# Side-chain replacements in a minibinder for an archaeal DUF4258 protein

The target was a DUF4258 domain-containing protein from Archaea, possibly a single domain of it.

Target sequence: MIIVVIISEHAKEQLVKSGITENEVIEAIKNCEIIFEEIDPRFGTKKYSKLPLGTKSLIVVWFINKNNEEEVITAYWRRNRKWEK

Starting binder, a 94-residue minibinder: GLSEREIAEVRRFIRENVPDSDAHAQDIMIDAIAEALAEVERLGGRVSNAEKTRIANRIFRENLAEDGPTFSPDVREDLRRRFERAAARFFASQ

The target's site combined strand residues, including Phe36, Glu38, Lys46, Tyr48 and Tyr76, with a largely basic stretch near the C-terminus: Arg78, Arg79, Arg81, Lys82 and Trp83. The starting binder lay against it with helix 2 in the middle, flanked by helices 1 and 3. All structures and outcomes here came from computation, and none was measured experimentally.

## Helix 3 beside the target's Arg79

The first variant, E66Y, replaced the binder's Glu66, which formed a salt bridge with the target's Arg79. The predicted effect was that binding became neither stronger nor weaker. Tyr66 rested against Arg79, and the binder's Asp31, Glu35 and Asp67 found new arginine partners, perhaps offsetting the lost charge. Glu66 was kept.

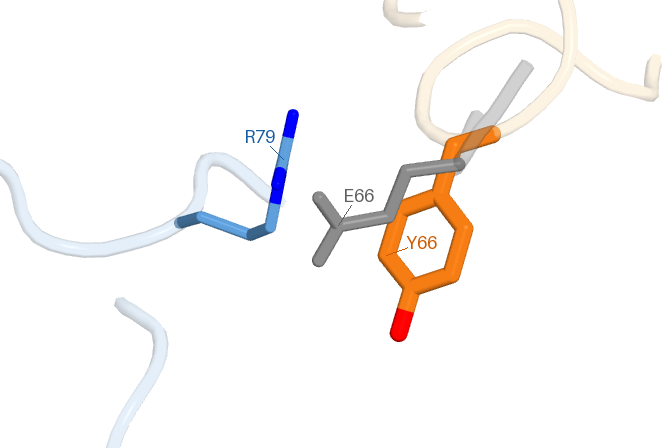
E66Y beside the target's Arg79, with the old side chain in gray, the new one in orange and target residues in blue. Each close-up shows one of several predicted models, with close polar atoms joined by dashes; the text goes by what most predictions agree on, which may be fewer bonds.

E66L exchanged the same salt-bridging glutamate for an aliphatic side chain. Carrying it, the binder was predicted to hold about as well as the starting design. Leu66 also lay against Arg79, and the same new salt bridges appeared nearby, suggesting that this particular charge was dispensable. The starting design remained the best so far.

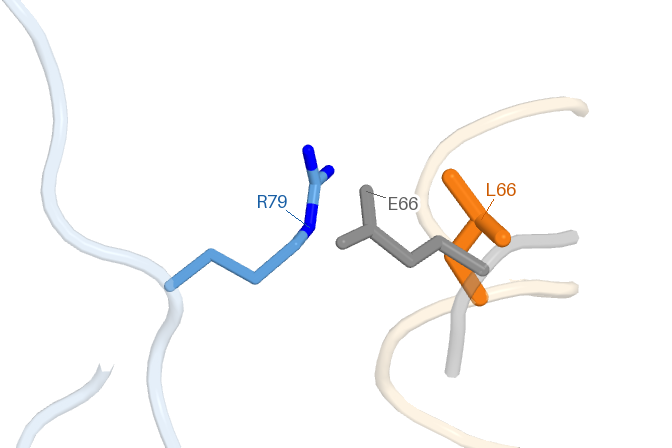
E66L with the target's Arg79.

## Helix 2 on the strands and helix 3 on the basic stretch

A23D, H24Q and A38L came together in helix 2. The binder's Ala23 had touched the target's Tyr48 and Tyr76, His24 had touched Tyr76, and Ala38 had no lasting contact. Predicted affinity increased over the starting design, and all three were carried forward. Asp23 formed a salt bridge with the target's Lys46, hydrogen-bonded to Tyr48 and reached Val61, despite lying near the like-charged Glu38. Gln24 stayed on Tyr76, and Leu38 reached Trp83. Both the polar pairing and the added hydrophobic contact may have helped, but their shares could not be separated.

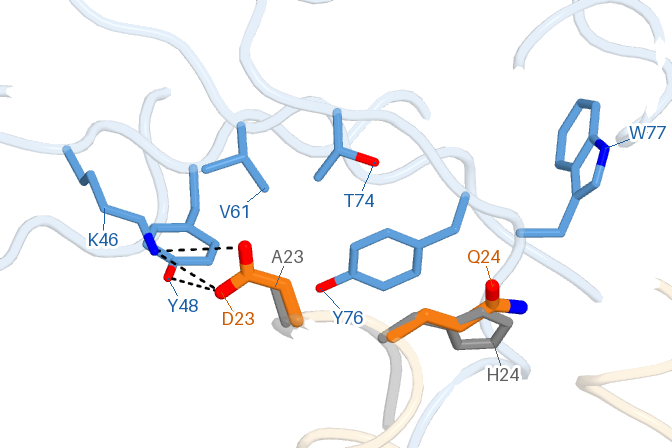
A23D and H24Q with the target's Lys46, Tyr48, Val61, Thr74, Tyr76 and Trp77.

N63S shortened the binder's Asn63, which lay against the target's Arg79 and hydrogen-bonded to it. The predicted effect was stronger binding, and this became the best design so far. Ser63 kept the hydrogen bond, while the binder's Asp31 gained a salt bridge with Arg79 and a hydrogen bond to Trp83. The smaller side chain may have let Arg79 settle toward Asp31.

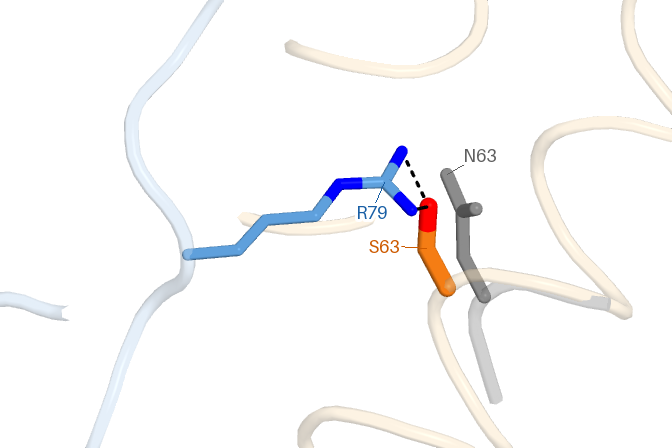
N63S with the target's Arg79.

## Around the target's Trp83

L38V replaced the binder's Leu38, by then in contact with the target's Lys82 and Trp83. With valine, the binder was predicted to be weaker than the best design so far, and leucine stayed. Val38 only grazed Trp83 and no longer met Lys82, so it was presumably too short to cover this edge of the site.

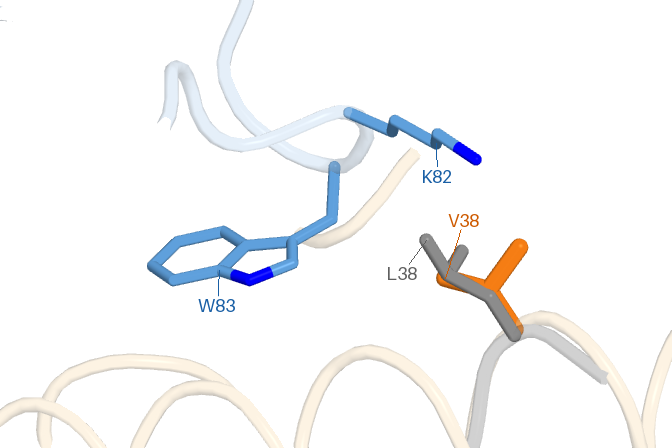
L38V with the target's Lys82 and Trp83.

I7V removed a methyl group from the binder's Ile7, which leaned on the target's Trp83 from helix 1. Modelled affinity decreased, and the replacement was dropped. Val7 still touched Trp83, but the binder's Leu38 lost the target's Lys82 and its Asp67 lost Arg78. The smaller side chain may have loosened the fit around the indole ring.

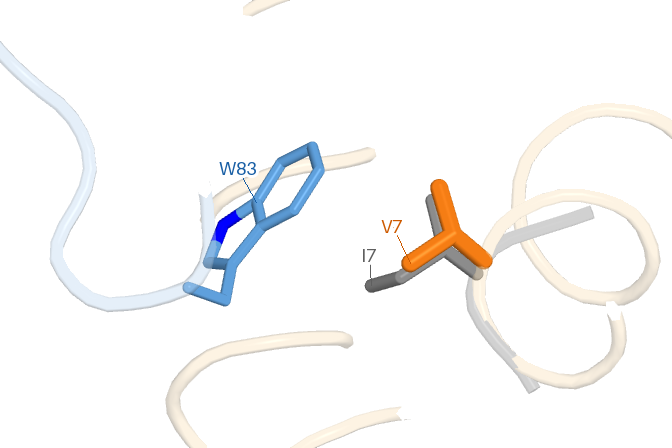
I7V with the target's Trp83.

D31S replaced the binder's Asp31, which paired with the target's Arg79, lay against Arg81 and hydrogen-bonded to Trp83. The predicted effect was much weaker binding, so Asp31 stayed. The variant could not be placed reliably on the target, leaving its contacts unknown. A short, neutral hydroxyl probably could not stand in for a carboxylate that linked the arginine and the tryptophan.

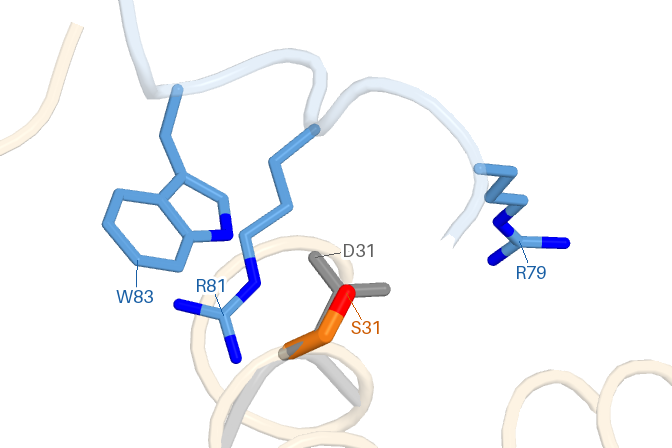
D31S, with the variant laid onto the earlier design's pose, beside the target's Arg79, Arg81 and Trp83.

L38Y put an aromatic ring where the binder's Leu38 met the target's Lys82 and Trp83. Carrying it, the binder was expected to be weaker than the best design so far, and it was set aside. Tyr38 touched the same residues, but the binder's Asp31 lost its salt bridge with Arg79 and its hydrogen bond to Trp83. The bulkier ring may have disturbed that polar network.

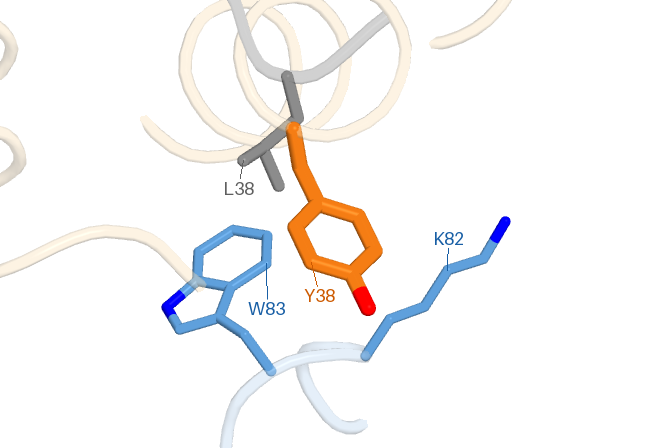
L38Y with the target's Lys82 and Trp83.

## The arginine cluster and the aromatic strand face

D67E lengthened the binder's Asp67, which touched the target's Arg78 and Arg79 and hydrogen-bonded to the Arg79 backbone. Computed affinity increased, giving a new best design so far. Glu67 kept the backbone bond and the Arg78 contact, and added salt bridges with Arg79 and Arg81. The extra methylene probably brought the carboxylate within reach of both charges. The gain came even though the binder's Glu66 lost its salt bridge and Leu38 lost its target contacts.

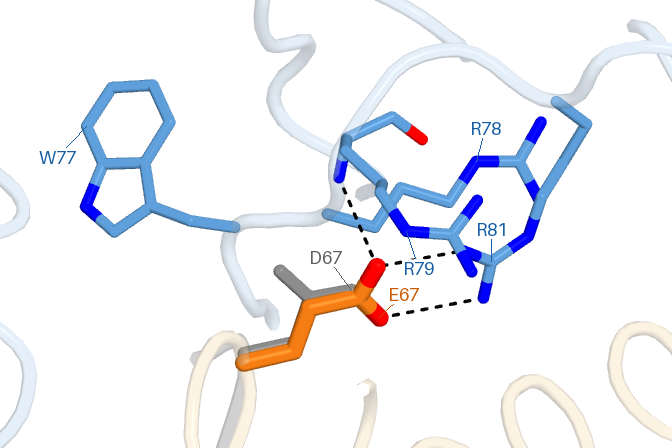
D67E with the target's Trp77, Arg78, Arg79 and Arg81.

Q24L made the binder's Gln24, which rested on the target's Tyr76, hydrophobic. The predicted effect was far weaker binding, and Gln24 was retained. Leu24 still touched Tyr76, but the binder's Asp27 lost its salt bridge with Arg78, hydrogen-bonding to it through the backbone instead, and Asp31 lost its salt bridge with Arg79. The branched, nonpolar side chain may have altered how helix 2 sat, at a cost to charge pairs farther along.

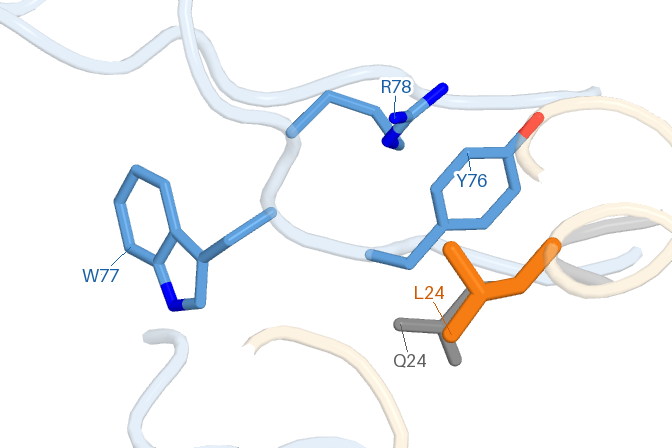
Q24L with the target's Tyr76, Trp77 and Arg78.

R11W replaced the binder's Arg11, which lay on the target's Phe36. With tryptophan, the binder was predicted to be weaker than the best design so far, which stayed unchanged. Trp11 touched both Phe36 and Tyr48, and the binder's Leu38 regained its contacts, while Asp23 lost touch with the target's Thr74. These mostly added contacts did not explain the decline.

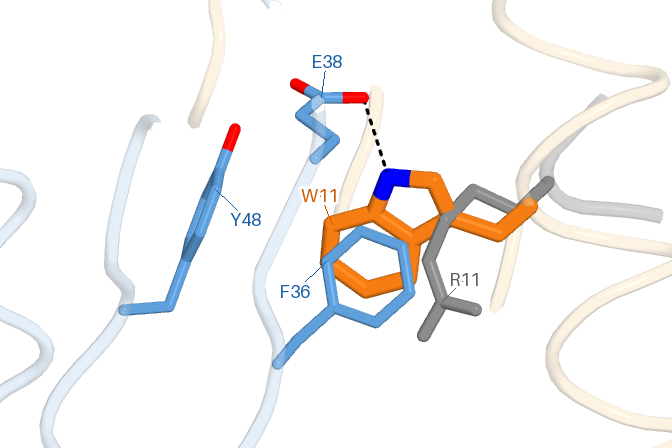
R11W with the target's Phe36, Glu38 and Tyr48.

## The Trp83 edge and the helix 3 contacts

S21L, A34L and E41R were made together. The binder's Ala34 touched the target's Trp83, whereas Ser21, in a loop, and Glu41, in helix 2, had no persistent target contact. Predicted affinity increased over the best design so far, and all three were kept. Leu34 lay on Trp83 and the binder's Leu2 now joined it, while Leu21 and Arg41 made no lasting contact with the target. Fuller hydrophobic cover of the indole was a plausible reason, but no variant isolated A34L, and the other two could have acted through the binder's fold.

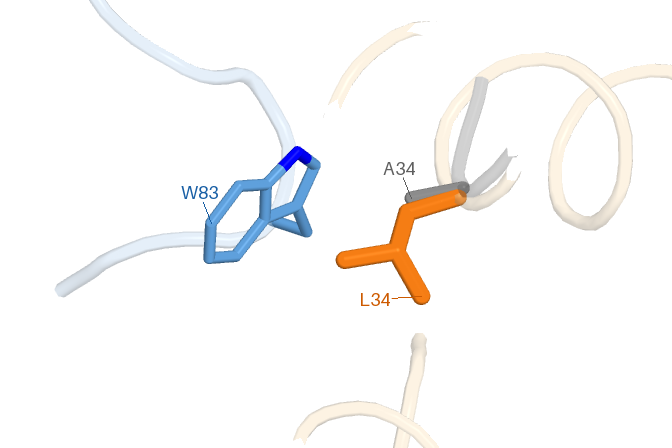
A34L with the target's Trp83.

E67A truncated the binder's Glu67, which touched the target's Arg78, hydrogen-bonded to the Arg79 backbone and paired with Arg79 and Arg81. The computed effect was far weaker binding, and the variant was discarded. Ala67 made no stable target contact, and the binder's Asp31 also lost its bonds to Arg79 and Trp83. Glu67 therefore seemed to help hold the basic stretch in position for its neighbours.

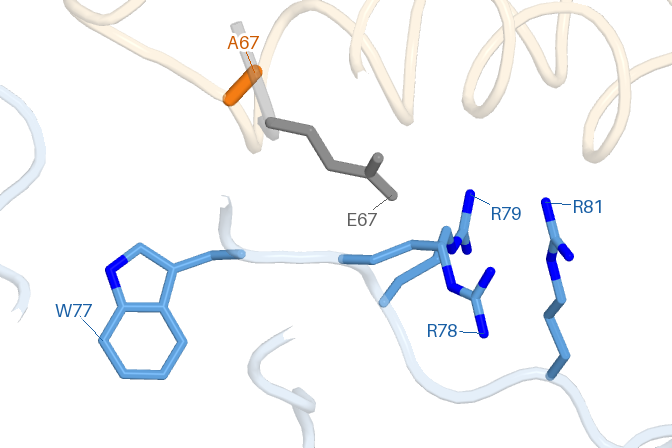
E67A with the target's Trp77, Arg78, Arg79 and Arg81.

S63H enlarged the binder's Ser63, which hydrogen-bonded to the target's Arg79. Carrying histidine, the binder was predicted to be much weaker than the best design so far, so serine stayed. His63 kept the hydrogen bond and pressed against Arg79, as asparagine had, and the salt bridge between the binder's Asp31 and Arg79 disappeared. All three residues tried here could make the hydrogen bond, so the advantage of serine probably lay in its small size.

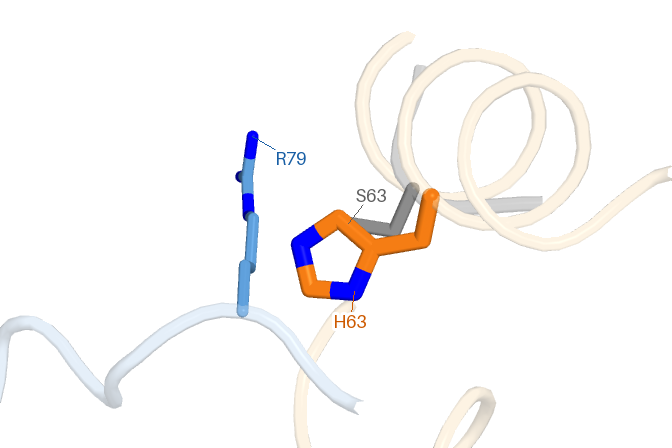
S63H with the target's Arg79.

E67Q exchanged the carboxylate of the binder's Glu67, partner to the target's Arg79 and Arg81, for an amide of similar size. Modelled affinity fell sharply, and Glu67 was retained. The binder shifted on the target: Gln67 hydrogen-bonded to the Trp77 backbone instead, and the binder's Asp23 lost the target's Tyr48 and Val61. Taken with the aspartate and alanine results, this suggested that the position needed both negative charge and reach.

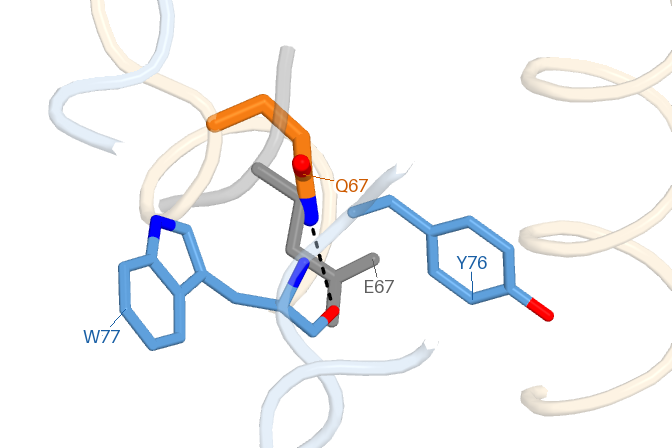
E67Q, with the old binder laid onto the new pose, beside the target's Tyr76 and Trp77.

L2F replaced the binder's Leu2, which touched the target's Trp83 from the N-terminal loop. The expected effect was that binding became neither stronger nor weaker, and Leu2 stayed. Phe2 also lay on Trp83 and no other contact changed, suggesting that this loop accommodated either hydrophobic side chain.

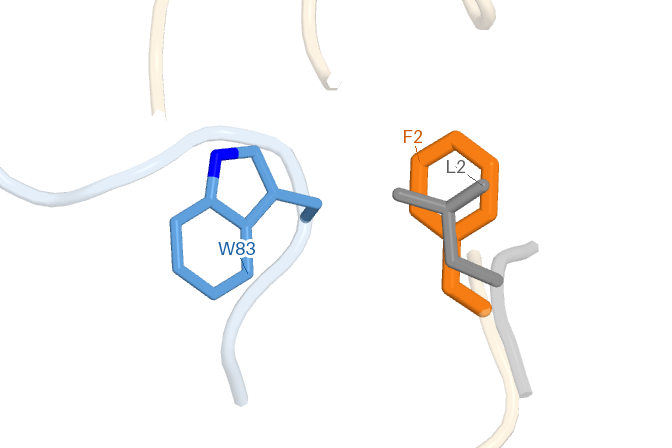
L2F with the target's Trp83.

## The final complex

The best design overall carried S21L, A23D, H24Q, A34L, A38L, E41R, N63S and D67E. It was predicted to bind far better than the starting design, and its interface was modelled with confidence.

Final binder: GLSEREIAEVRRFIRENVPDLDDQAQDIMIDAILEALLEVRRLGGRVSNAEKTRIANRIFRESLAEEGPTFSPDVREDLRRRFERAAARFFASQ

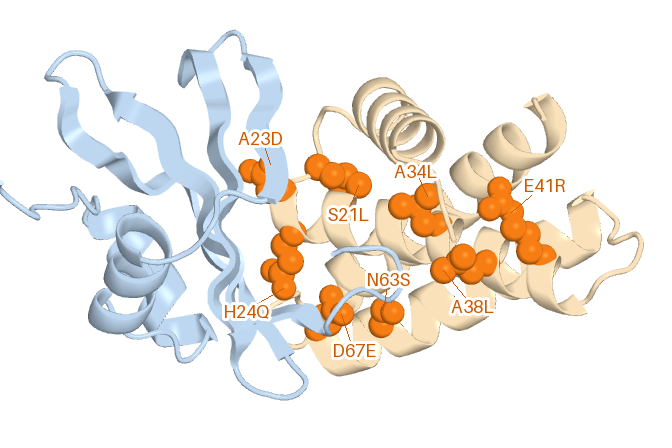
The whole final complex, with the target in pale blue, the binder in pale orange and side chains that differ from the start as orange spheres.

## What this target wants from a binder

Above all, the predictions favored well-placed carboxylates facing the target's Arg78, Arg79 and Arg81. The binder's Asp31 and Glu67 were central, with Asp27 and Glu35 completing the acidic face. Position 67 needed glutamate's length as well as its charge, whereas the charge at 66 was dispensable when tested. Position 63 did best with a small hydrogen-bonding side chain, serine.

Around the target's Trp83, the favored design had leucines at binder positions 2 and 34 and isoleucine at 7, and phenylalanine served about equally at 2. Leucine outperformed valine and tyrosine at 38, although it had no steady target contact in the final complex. On the strands, the favored design set Asp23 against the target's Lys46 and Tyr48, Gln24 on Tyr76, Arg11 on Phe36 and Arg15 against Glu38.

The predictions argued against removing the binder's charge at 31 or 67, adding bulk at 63, shortening Ile7, or placing leucine at 24 or tryptophan at 11. A replacement that kept its own contact could still lower predicted affinity, often alongside the loss of the salt bridge between the binder's Asp31 and the target's Arg79.